# A minibinder for an Asp23/Gls24 family protein

An arginine on a helix is the most distinctive residue of this site, a long, charged side chain beside a stretch rich in alanines. The target is an Asp23/Gls24 family envelope stress response protein from Chloroflexota, and its partner is a 67-residue minibinder. All structures and binding effects here are computed predictions, not experimental findings.

Target sequence: MNTVNNHTAIGKPAGRVLIAPRAIASIAAAAALQTDGVAGLTDPQGPPFVLPPGEARRGVDVHVHQNDLAVDVHLIVQTGRSIADVARAAQSAVRAALSFTLDLPEPTVNIRVQGVGGR

Starting binder: PNPRHEFTAELPSRDIRGELRTYEVTLRRIGPGQLEADIDNESTLSPEQRDDLIDRAAAEWGLAGAQ

Here is the predicted structure of the unmutated complex.
Amino acid sequence: MNTVNNHTAIGKPAGRVLIAPRAIASIAAAAALQTDGVAGLTDPQGPPFVLPPGEARRGVDVHVHQNDLAVDVHLIVQTGRSIADVARAAQSAVRAALSFTLDLPEPTVNIRVQGVGGR
Amino acid sequence: PNPRHEFTAELPSRDIRGELRTYEVTLRRIGPGQLEADIDNESTLSPEQRDDLIDRAAAEWGLAGAQ
């Protein structure tokens, strides 16, 4: 509670934000982008080039079934980096971010490397 | 408050009139897989602008917890 009025904050709107696939995708994309060796994310429905950072969530597919969460993250790995090592690091980072933010024990995270690039 | 239950970020966004403003976005974990969002002056935002701010705050929160 950072302010006091009508529950939590002055001017607070009524309502709740349930888990939305776009918010989950945004969490996953940010964690993947912060991973060393990731050049960026890419849209699996298009050519394998790096999405702008503000559109990175388009590189994440979110699947929610009952109480299970699975995400597919489509990466471009930096030239000269080990694809396997970068993919494992990205998977770990994404899993940690989703587990922490959503209080879920073990979300499924699949890393799909679509290409190599970047500088 | 414990940052693990609640996260606050100050984020820029244009309002519904196109003017750049800074918004205080607070996210709270209210149950497994459920987040609540509060934004100061939310009435100045379109639903899409509100959702974008929430997405950006959620991303920042996830990064803070992944350390």

Each trial mutates the running best binder, initially the starting design.

## The binder's helix end and strands

Trial 1. Binder Ala66 rests against target Ala97. Would tryptophan in place of Ala66 make binding weaker or stronger?

Result: Weaker, by prediction. The variant cannot be placed reliably on the target, perhaps because the rigid indole is too bulky for this spot.

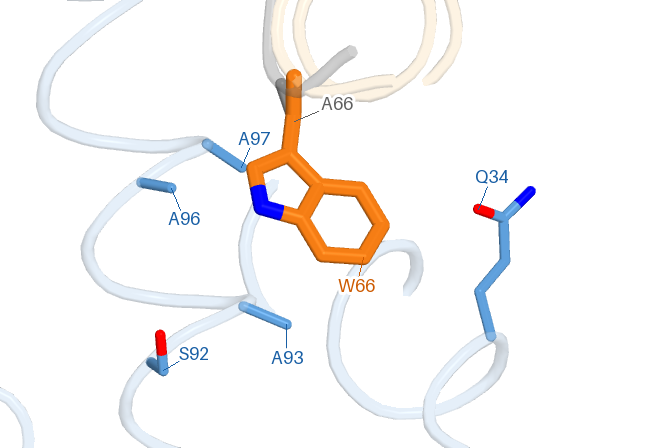
Tryptophan (orange) in place of Ala66 (gray), with target Gln34, Ser92, Ala93, Ala96 and Ala97 in blue. Throughout, dashed lines are the polar contacts of just the one model drawn; the text counts only contacts that most of the models share.

Trial 2. Ile30, on the binder's second strand, has no lasting contact with the target. Is tyrosine in place of Ile30 a gain or a loss?

Result: Seemingly neither; predicted binding is about equal. The pose shifts, but tyrosine finds no steady partner either, and the starting design stays.

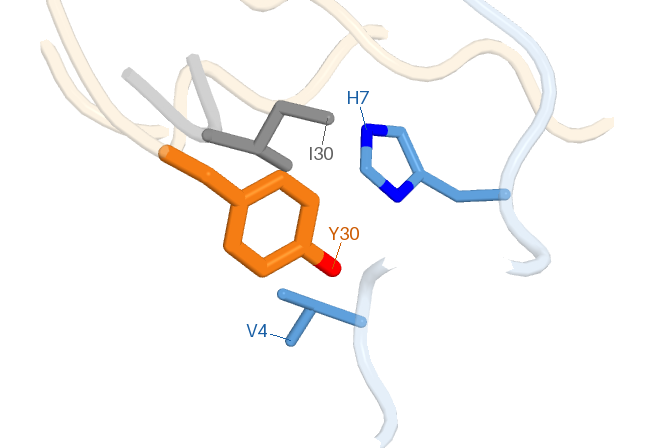
Tyrosine in place of Ile30, with target Val4 and His7 and the old binder overlaid on the new pose.

Trial 3. Leu63, on the binder's helix, lies against target Ala30, Ala31 and Gln34. With alanine in place of Leu63, does binding go down?

Result: Yes, it is predicted to drop. No dependable pose emerges, and a methyl group is probably too small to cover the patch that leucine buries.

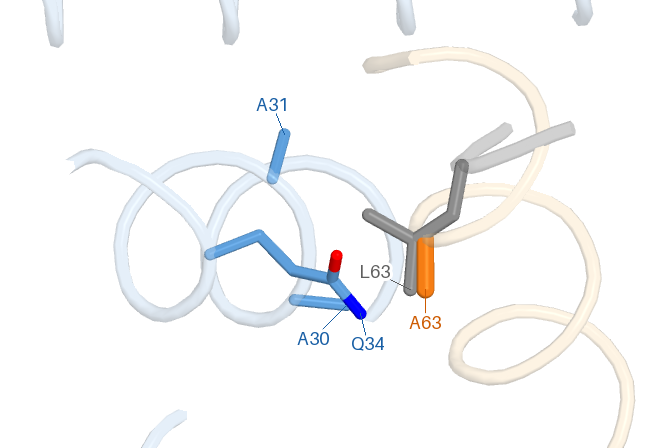
Alanine in place of Leu63, with target Ala30, Ala31 and Gln34.

Trial 4. Ala37, on the binder's third strand, touches target Val17. What is the impact of proline in place of Ala37?

Result: Positive, as modelled, and the mutation is carried forward. Proline makes no steady contact here, but binder Asp55 gains a hydrogen bond to the backbone of target Ala23. The ring may stiffen the strand in a shape that seats the binder better.

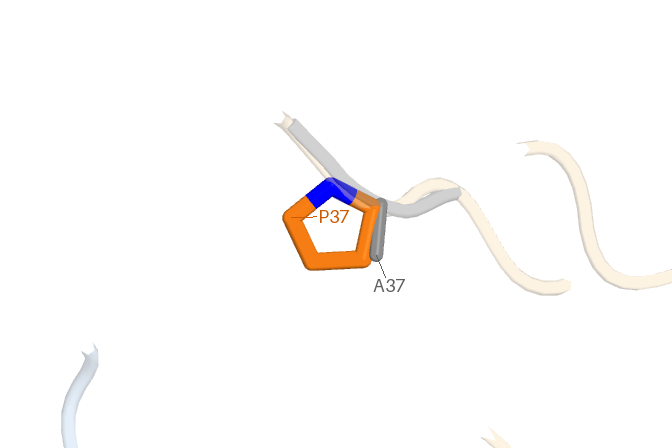
Proline in place of Ala37, with the old binder overlaid on the new pose and no target residue near enough to draw.

## Along the binder's helix

Trial 5. Binder Ala58 sits against target Ile27. Would leucine in place of Ala58 weaken binding or strengthen it?

Result: It is expected to weaken it greatly. Leucine still meets Ile27 and new backbone bonds form elsewhere, but the salt bridge from binder Glu48 to target Arg22 disappears, as does the bond to target Ala23. The larger side chain probably pries the helix out of position.

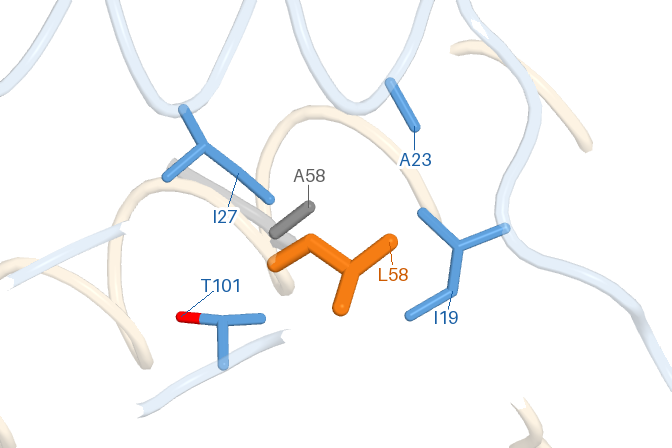
Leucine in place of Ala58, with target Ile19, Ala23, Ile27 and Thr101.

Trial 6. Binder Glu48 forms a salt bridge with target Arg22. Is aspartate in place of Glu48 a gain or a loss?

Result: A predicted loss. Aspartate keeps the charge but holds no contact; being one methylene shorter, it likely cannot reach the arginine.

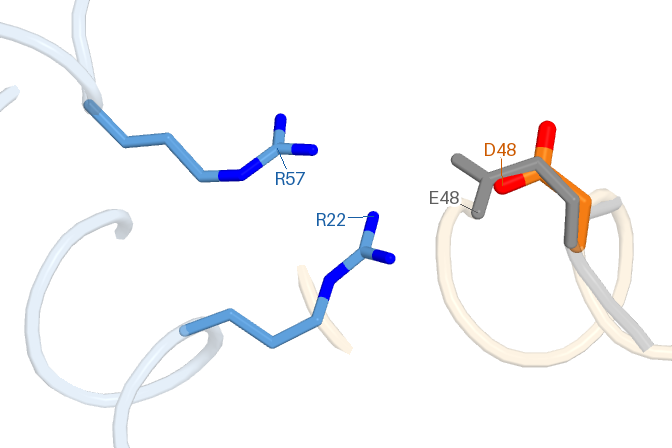
Aspartate in place of Glu48, with target Arg22 and Arg57.

Trial 7. Binder Gly65 grazes target Ala96 and Phe100. With methionine in place of Gly65, does binding go down?

Result: Yes, computed binding drops sharply. Methionine settles against Phe100, while binder Trp61 loses its contact with that ring. The new side chain seems to displace a better partner.

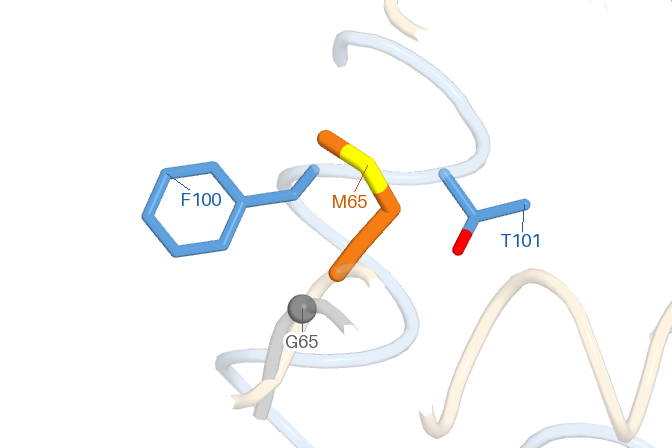
Methionine in place of Gly65, with target Phe100 and Thr101.

Trial 8. Binder Asp51 leans on target Arg22. How would you describe the impact of glutamate in place of Asp51?

Result: Positive in the prediction, so Glu51 joins Pro37 in the running best. Glutamate only brushes Arg22, and binder Gln34 leaves target Leu18, so the contacts do not explain the gain. Glutamate's greater preference for helices may contribute.

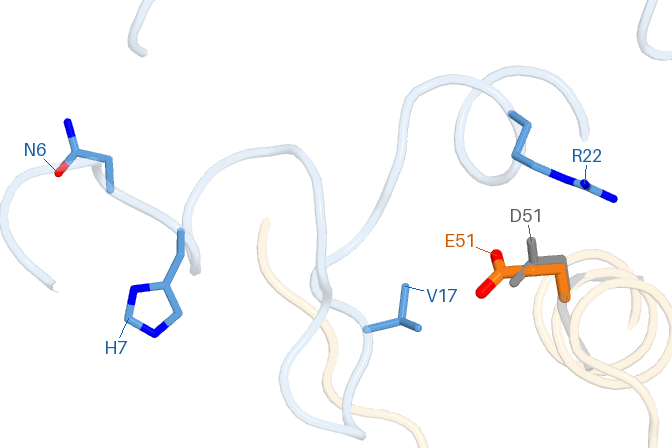
Glutamate in place of Asp51, with target Asn6, His7, Val17 and Arg22.

Trial 9. Binder Trp61 covers target Phe100 and Thr101. Would lysine in place of Trp61 make binding weaker or stronger?

Result: Weaker, as modelled. Lysine touches both residues and hydrogen-bonds to the Thr101 backbone, but binder Arg29 trades its bonds to their backbones for a salt bridge with target Asp103. A flexible, charged chain is probably a poor substitute for a broad aromatic face.

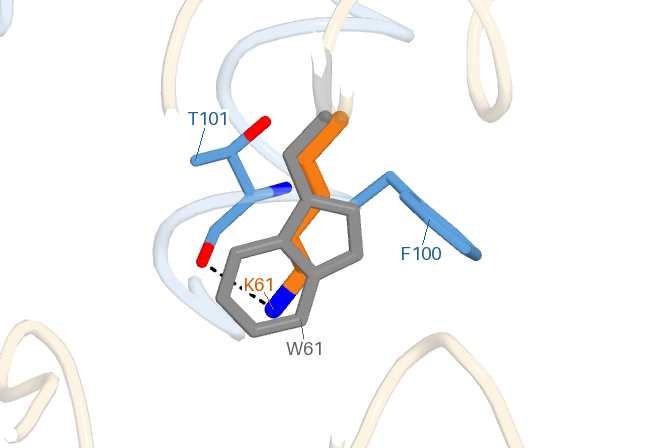
Lysine in place of Trp61, with target Phe100 and Thr101.

## The strands and the arginine patch

Trial 10. Binder Leu35 contacts target Ile19 and Leu102, binder Glu48 pairs with target Arg22, and binder Ala58 meets target Ile27. Are phenylalanine in place of Leu35, valine in place of Glu48 and lysine in place of Ala58 together a gain or a loss?

Result: A large predicted loss, with no trustworthy pose. Crowding and the removal of a salt bridge are plausible causes, though this trial cannot separate them.

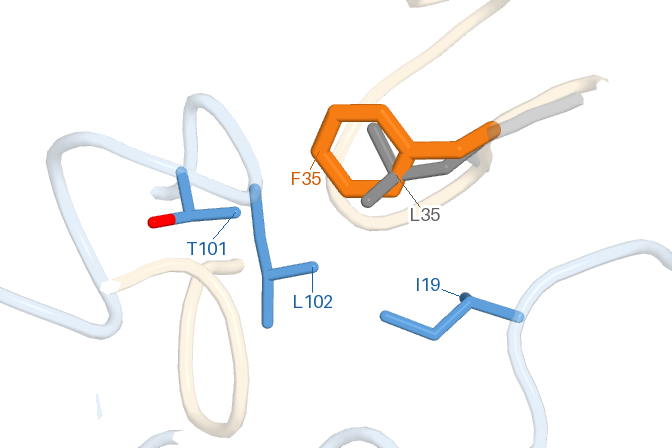
Phenylalanine in place of Leu35, overlaid on the earlier pose, with target Ile19, Thr101 and Leu102.

Trial 11. Gly31, on the binder's second strand, just reaches target Leu102. With alanine in place of Gly31, does binding go down?

Result: No, it is predicted to rise, and this variant becomes the running best. Alanine has no steady partner, but binder Arg29 now lies against Leu102. Replacing a flexible glycine may steady the strand that carries Arg29.

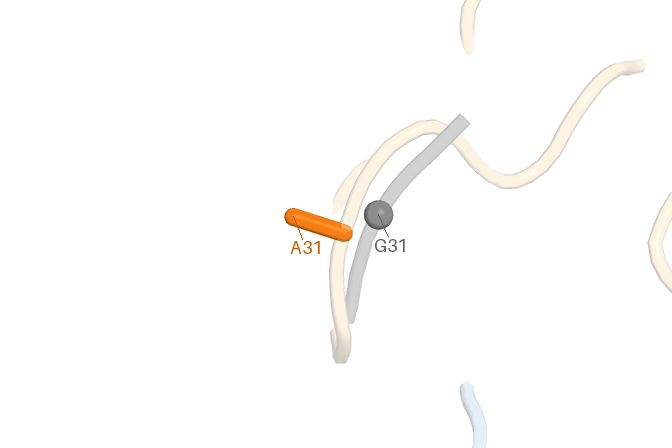
Alanine in place of Gly31, with no target residue near enough to draw.

Trial 12. Binder Glu48 still pairs with target Arg22. What is the impact of lysine in place of Glu48?

Result: Strongly negative, by prediction. Lysine makes no lasting contact, and the salt bridges that binder Glu51 and Asp52 now form with Arg22 do not compensate. Together with trial 6, this suggests the position needs both reach and negative charge.

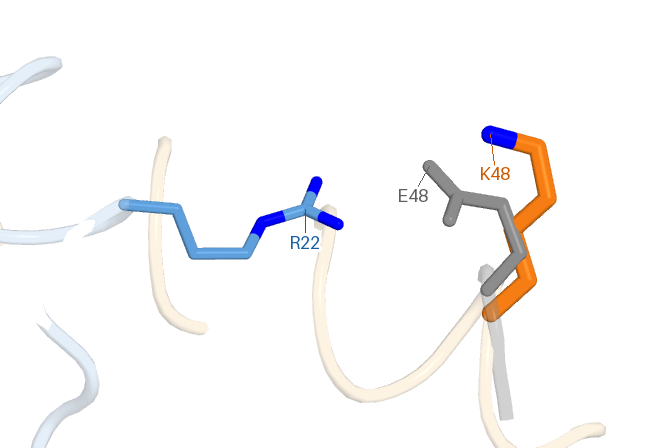
Lysine in place of Glu48, with target Arg22.

Trial 13. Binder Pro37 now lies along target Val17, Leu18 and Ile19. Would glycine in place of Pro37 make binding weaker or stronger?

Result: Much weaker, as computed. Glycine forms a backbone hydrogen bond with Val17, but the ring's packing is gone and binder Ile30 leaves Leu18. With proline ahead of both alanine and glycine, rigidity seems to matter here.

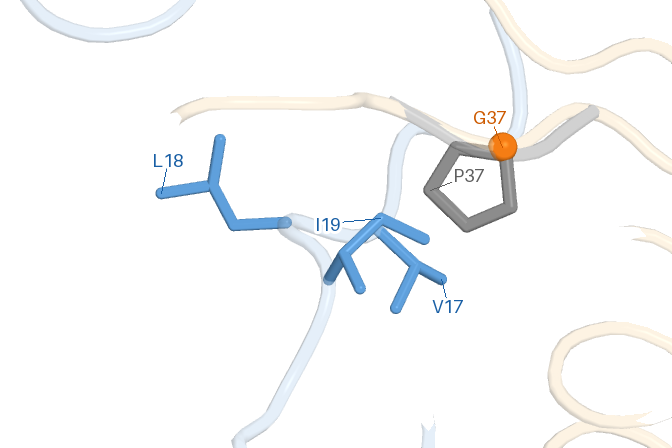
Glycine in place of Pro37, with target Val17, Leu18 and Ile19.

Trial 14. Glu36, on the binder's third strand, skims target Val17. Is tryptophan in place of Glu36 a gain or a loss?

Result: A modelled loss, although tryptophan adds packing against target Arg16 and Leu18. An acidic side chain may simply suit the neighborhood of Arg16 better.

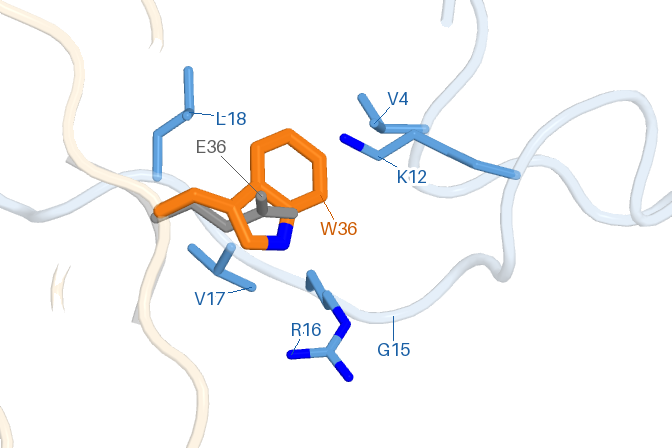
Tryptophan in place of Glu36, with target residues including Arg16, Val17 and Leu18.

## Across the hydrophobic face

Trial 15. Binder Glu51 brushes target Ala20 and Arg22, binder Leu63 rests on target Ala30 and Gln34, and binder Ala66 grazes target Ala93, Ala96 and Ala97. With aspartate in place of Glu51, alanine in place of Leu63 and arginine in place of Ala66, does binding go down?

Result: Yes, predicted binding falls steeply. The new side chains make only glancing contacts. Trials 3 and 8 already favor Leu63 and Glu51, and arginine may be too polar for the alanine patch, but its share is unknown.

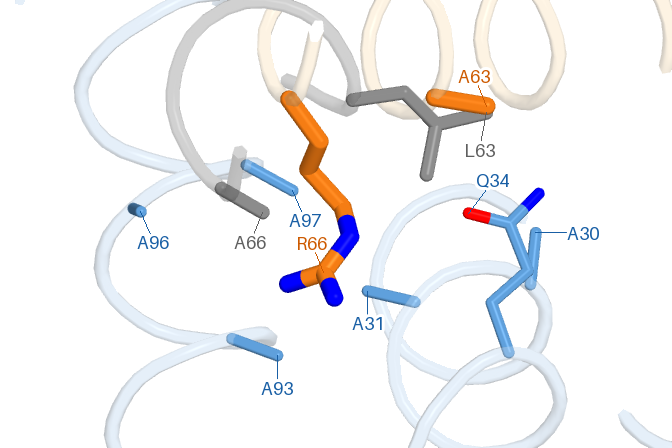
Arginine in place of Ala66 and alanine in place of Leu63, with target residues including Ala30, Gln34 and Ala93.

Trial 16. Binder Ile54 touches target Ile19, and binder Trp61 covers target Phe100 and Thr101. Binder Asp55 pairs with target Arg22 and Arg57, touches Ser26 and bonds to the Ala23 backbone. What is the joint impact of valine in place of Ile54, glutamate in place of Asp55 and arginine in place of Trp61?

Result: Strongly negative, as modelled, and the binder's placement becomes uncertain. Packing and polar geometry may both suffer, but no single mutation can be blamed.

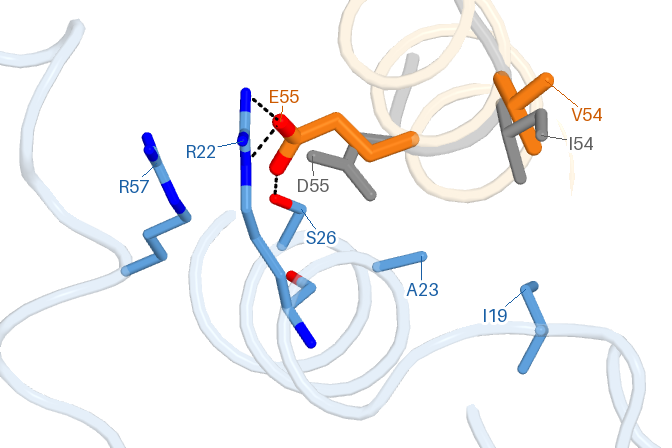
Glutamate in place of Asp55 and valine in place of Ile54, with target Ile19, Arg22, Ala23, Ser26 and Arg57.

Trial 17. Binder Leu35 nestles against target Ile19 and Leu102 and shares a backbone hydrogen bond with Ile19. Would phenylalanine in place of Leu35, alone, make binding weaker or stronger?

Result: Far weaker, by prediction. Phenylalanine still touches Ile19 but leaves Leu102, and its backbone bond moves to target Val17. Binder Asp55 also loses its bond to target Ala23. The ring probably forces the strand out of register.

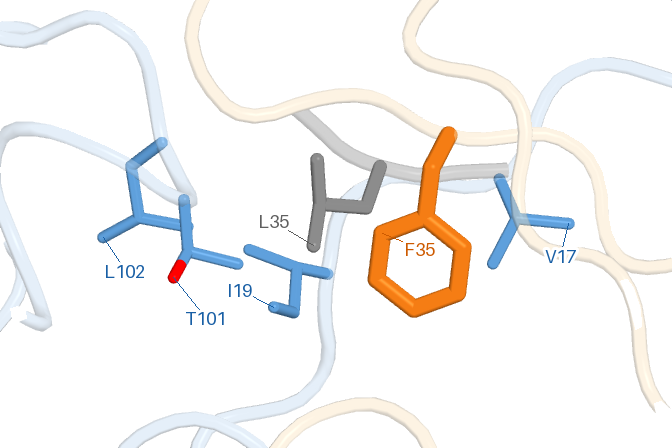
Phenylalanine in place of Leu35, with target Val17, Ile19, Thr101 and Leu102.

Trial 18. Binder Pro3, in a loop, and Pro47, in the helix, have no steady target partners, while Ala66 skims target Ala93, Ala96 and Ala97. Are leucine in place of Pro3, aspartate in place of Pro47 and leucine in place of Ala66 together a gain or a loss?

Result: A predicted gain, and all three are carried forward. Leu66 settles onto those alanines and target Ala31, while binder Leu3 and Asp47 form no lasting contacts. Better coverage of the patch is a plausible reason, but no trial isolates it.

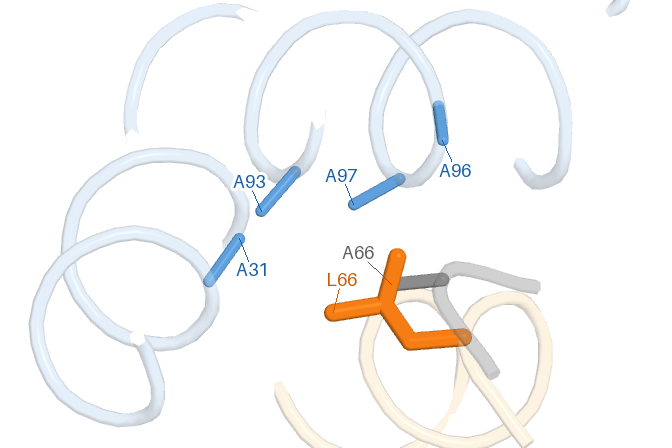
Leucine in place of Ala66, with target Ala31, Ala93, Ala96 and Ala97.

Trial 19. Binder Gln34 touches target Leu18, binder Glu51 meets target Arg22, and binder Trp61 covers target Phe100 and Thr101. With valine in place of Gln34, aspartate in place of Glu51 and leucine in place of Trp61, does binding go down?

Result: Yes, it is expected to drop a long way. Each position keeps its partners and valine adds target Arg16, though binder Arg29 leaves target Leu102. The contacts explain little; losing the indole and undoing trial 8 may both contribute.

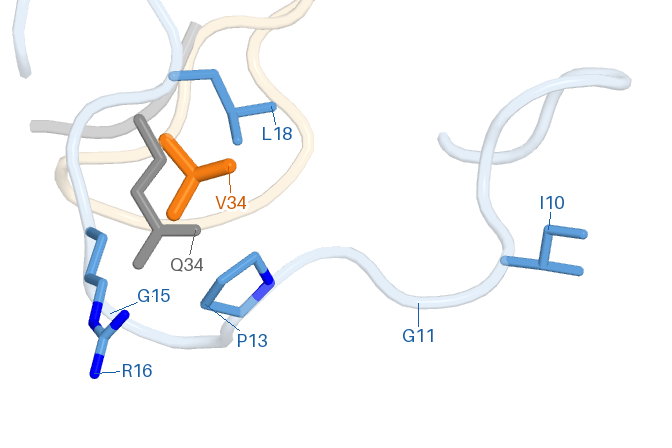
Valine in place of binder Gln34, with target residues including Arg16 and Leu18.

## The whole interface

The overall best comes from trial 18 and is predicted to bind far better than the start, with a confidently modelled interface. Its new residues are Leu3, Ala31, Pro37, Asp47, Glu51 and Leu66.

Final binder: PNLRHEFTAELPSRDIRGELRTYEVTLRRIAPGQLEPDIDNESTLSDEQREDLIDRAAAEWGLAGLQ

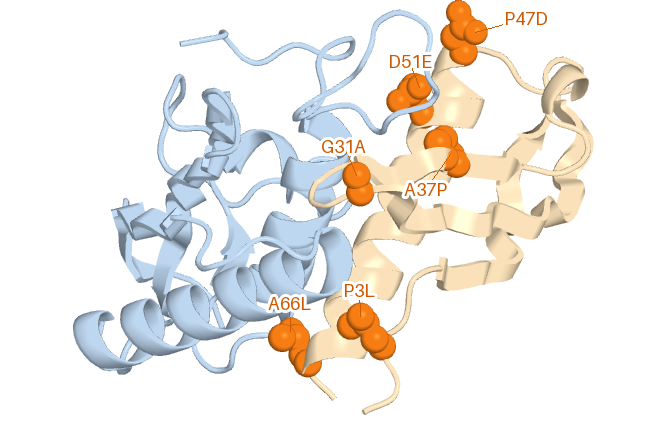
The final complex, with the target pale blue, the binder pale orange and side chains that differ from the start as orange spheres.

What does this target want from a binder? Around target Arg22, the predictions favor acidic side chains of the proper length: glutamate at binder positions 48 and 51, alongside Asp55, which is never mutated alone.

They also favor closely sized hydrophobic residues on the binder: Leu35 against target Ile19 and Leu102, a small Ala58 against Ile27, an aromatic Trp61 against Phe100, and Leu63 against Ala30. Leucine at 66 appears to suit the target's alanine patch, though it is tested only with other mutations. In the binder's strands, Ala31 and Pro37 are preferred, possibly because they steady the hydrogen bonds that Arg29, Gly33 and Leu35 make to the target's backbone.

The predictions disfavor a shorter or positive side chain at binder position 48, extra bulk at 35, 58 or 65, tryptophan at 36 or 66, glycine at 37, lysine at 61 and alanine at 63.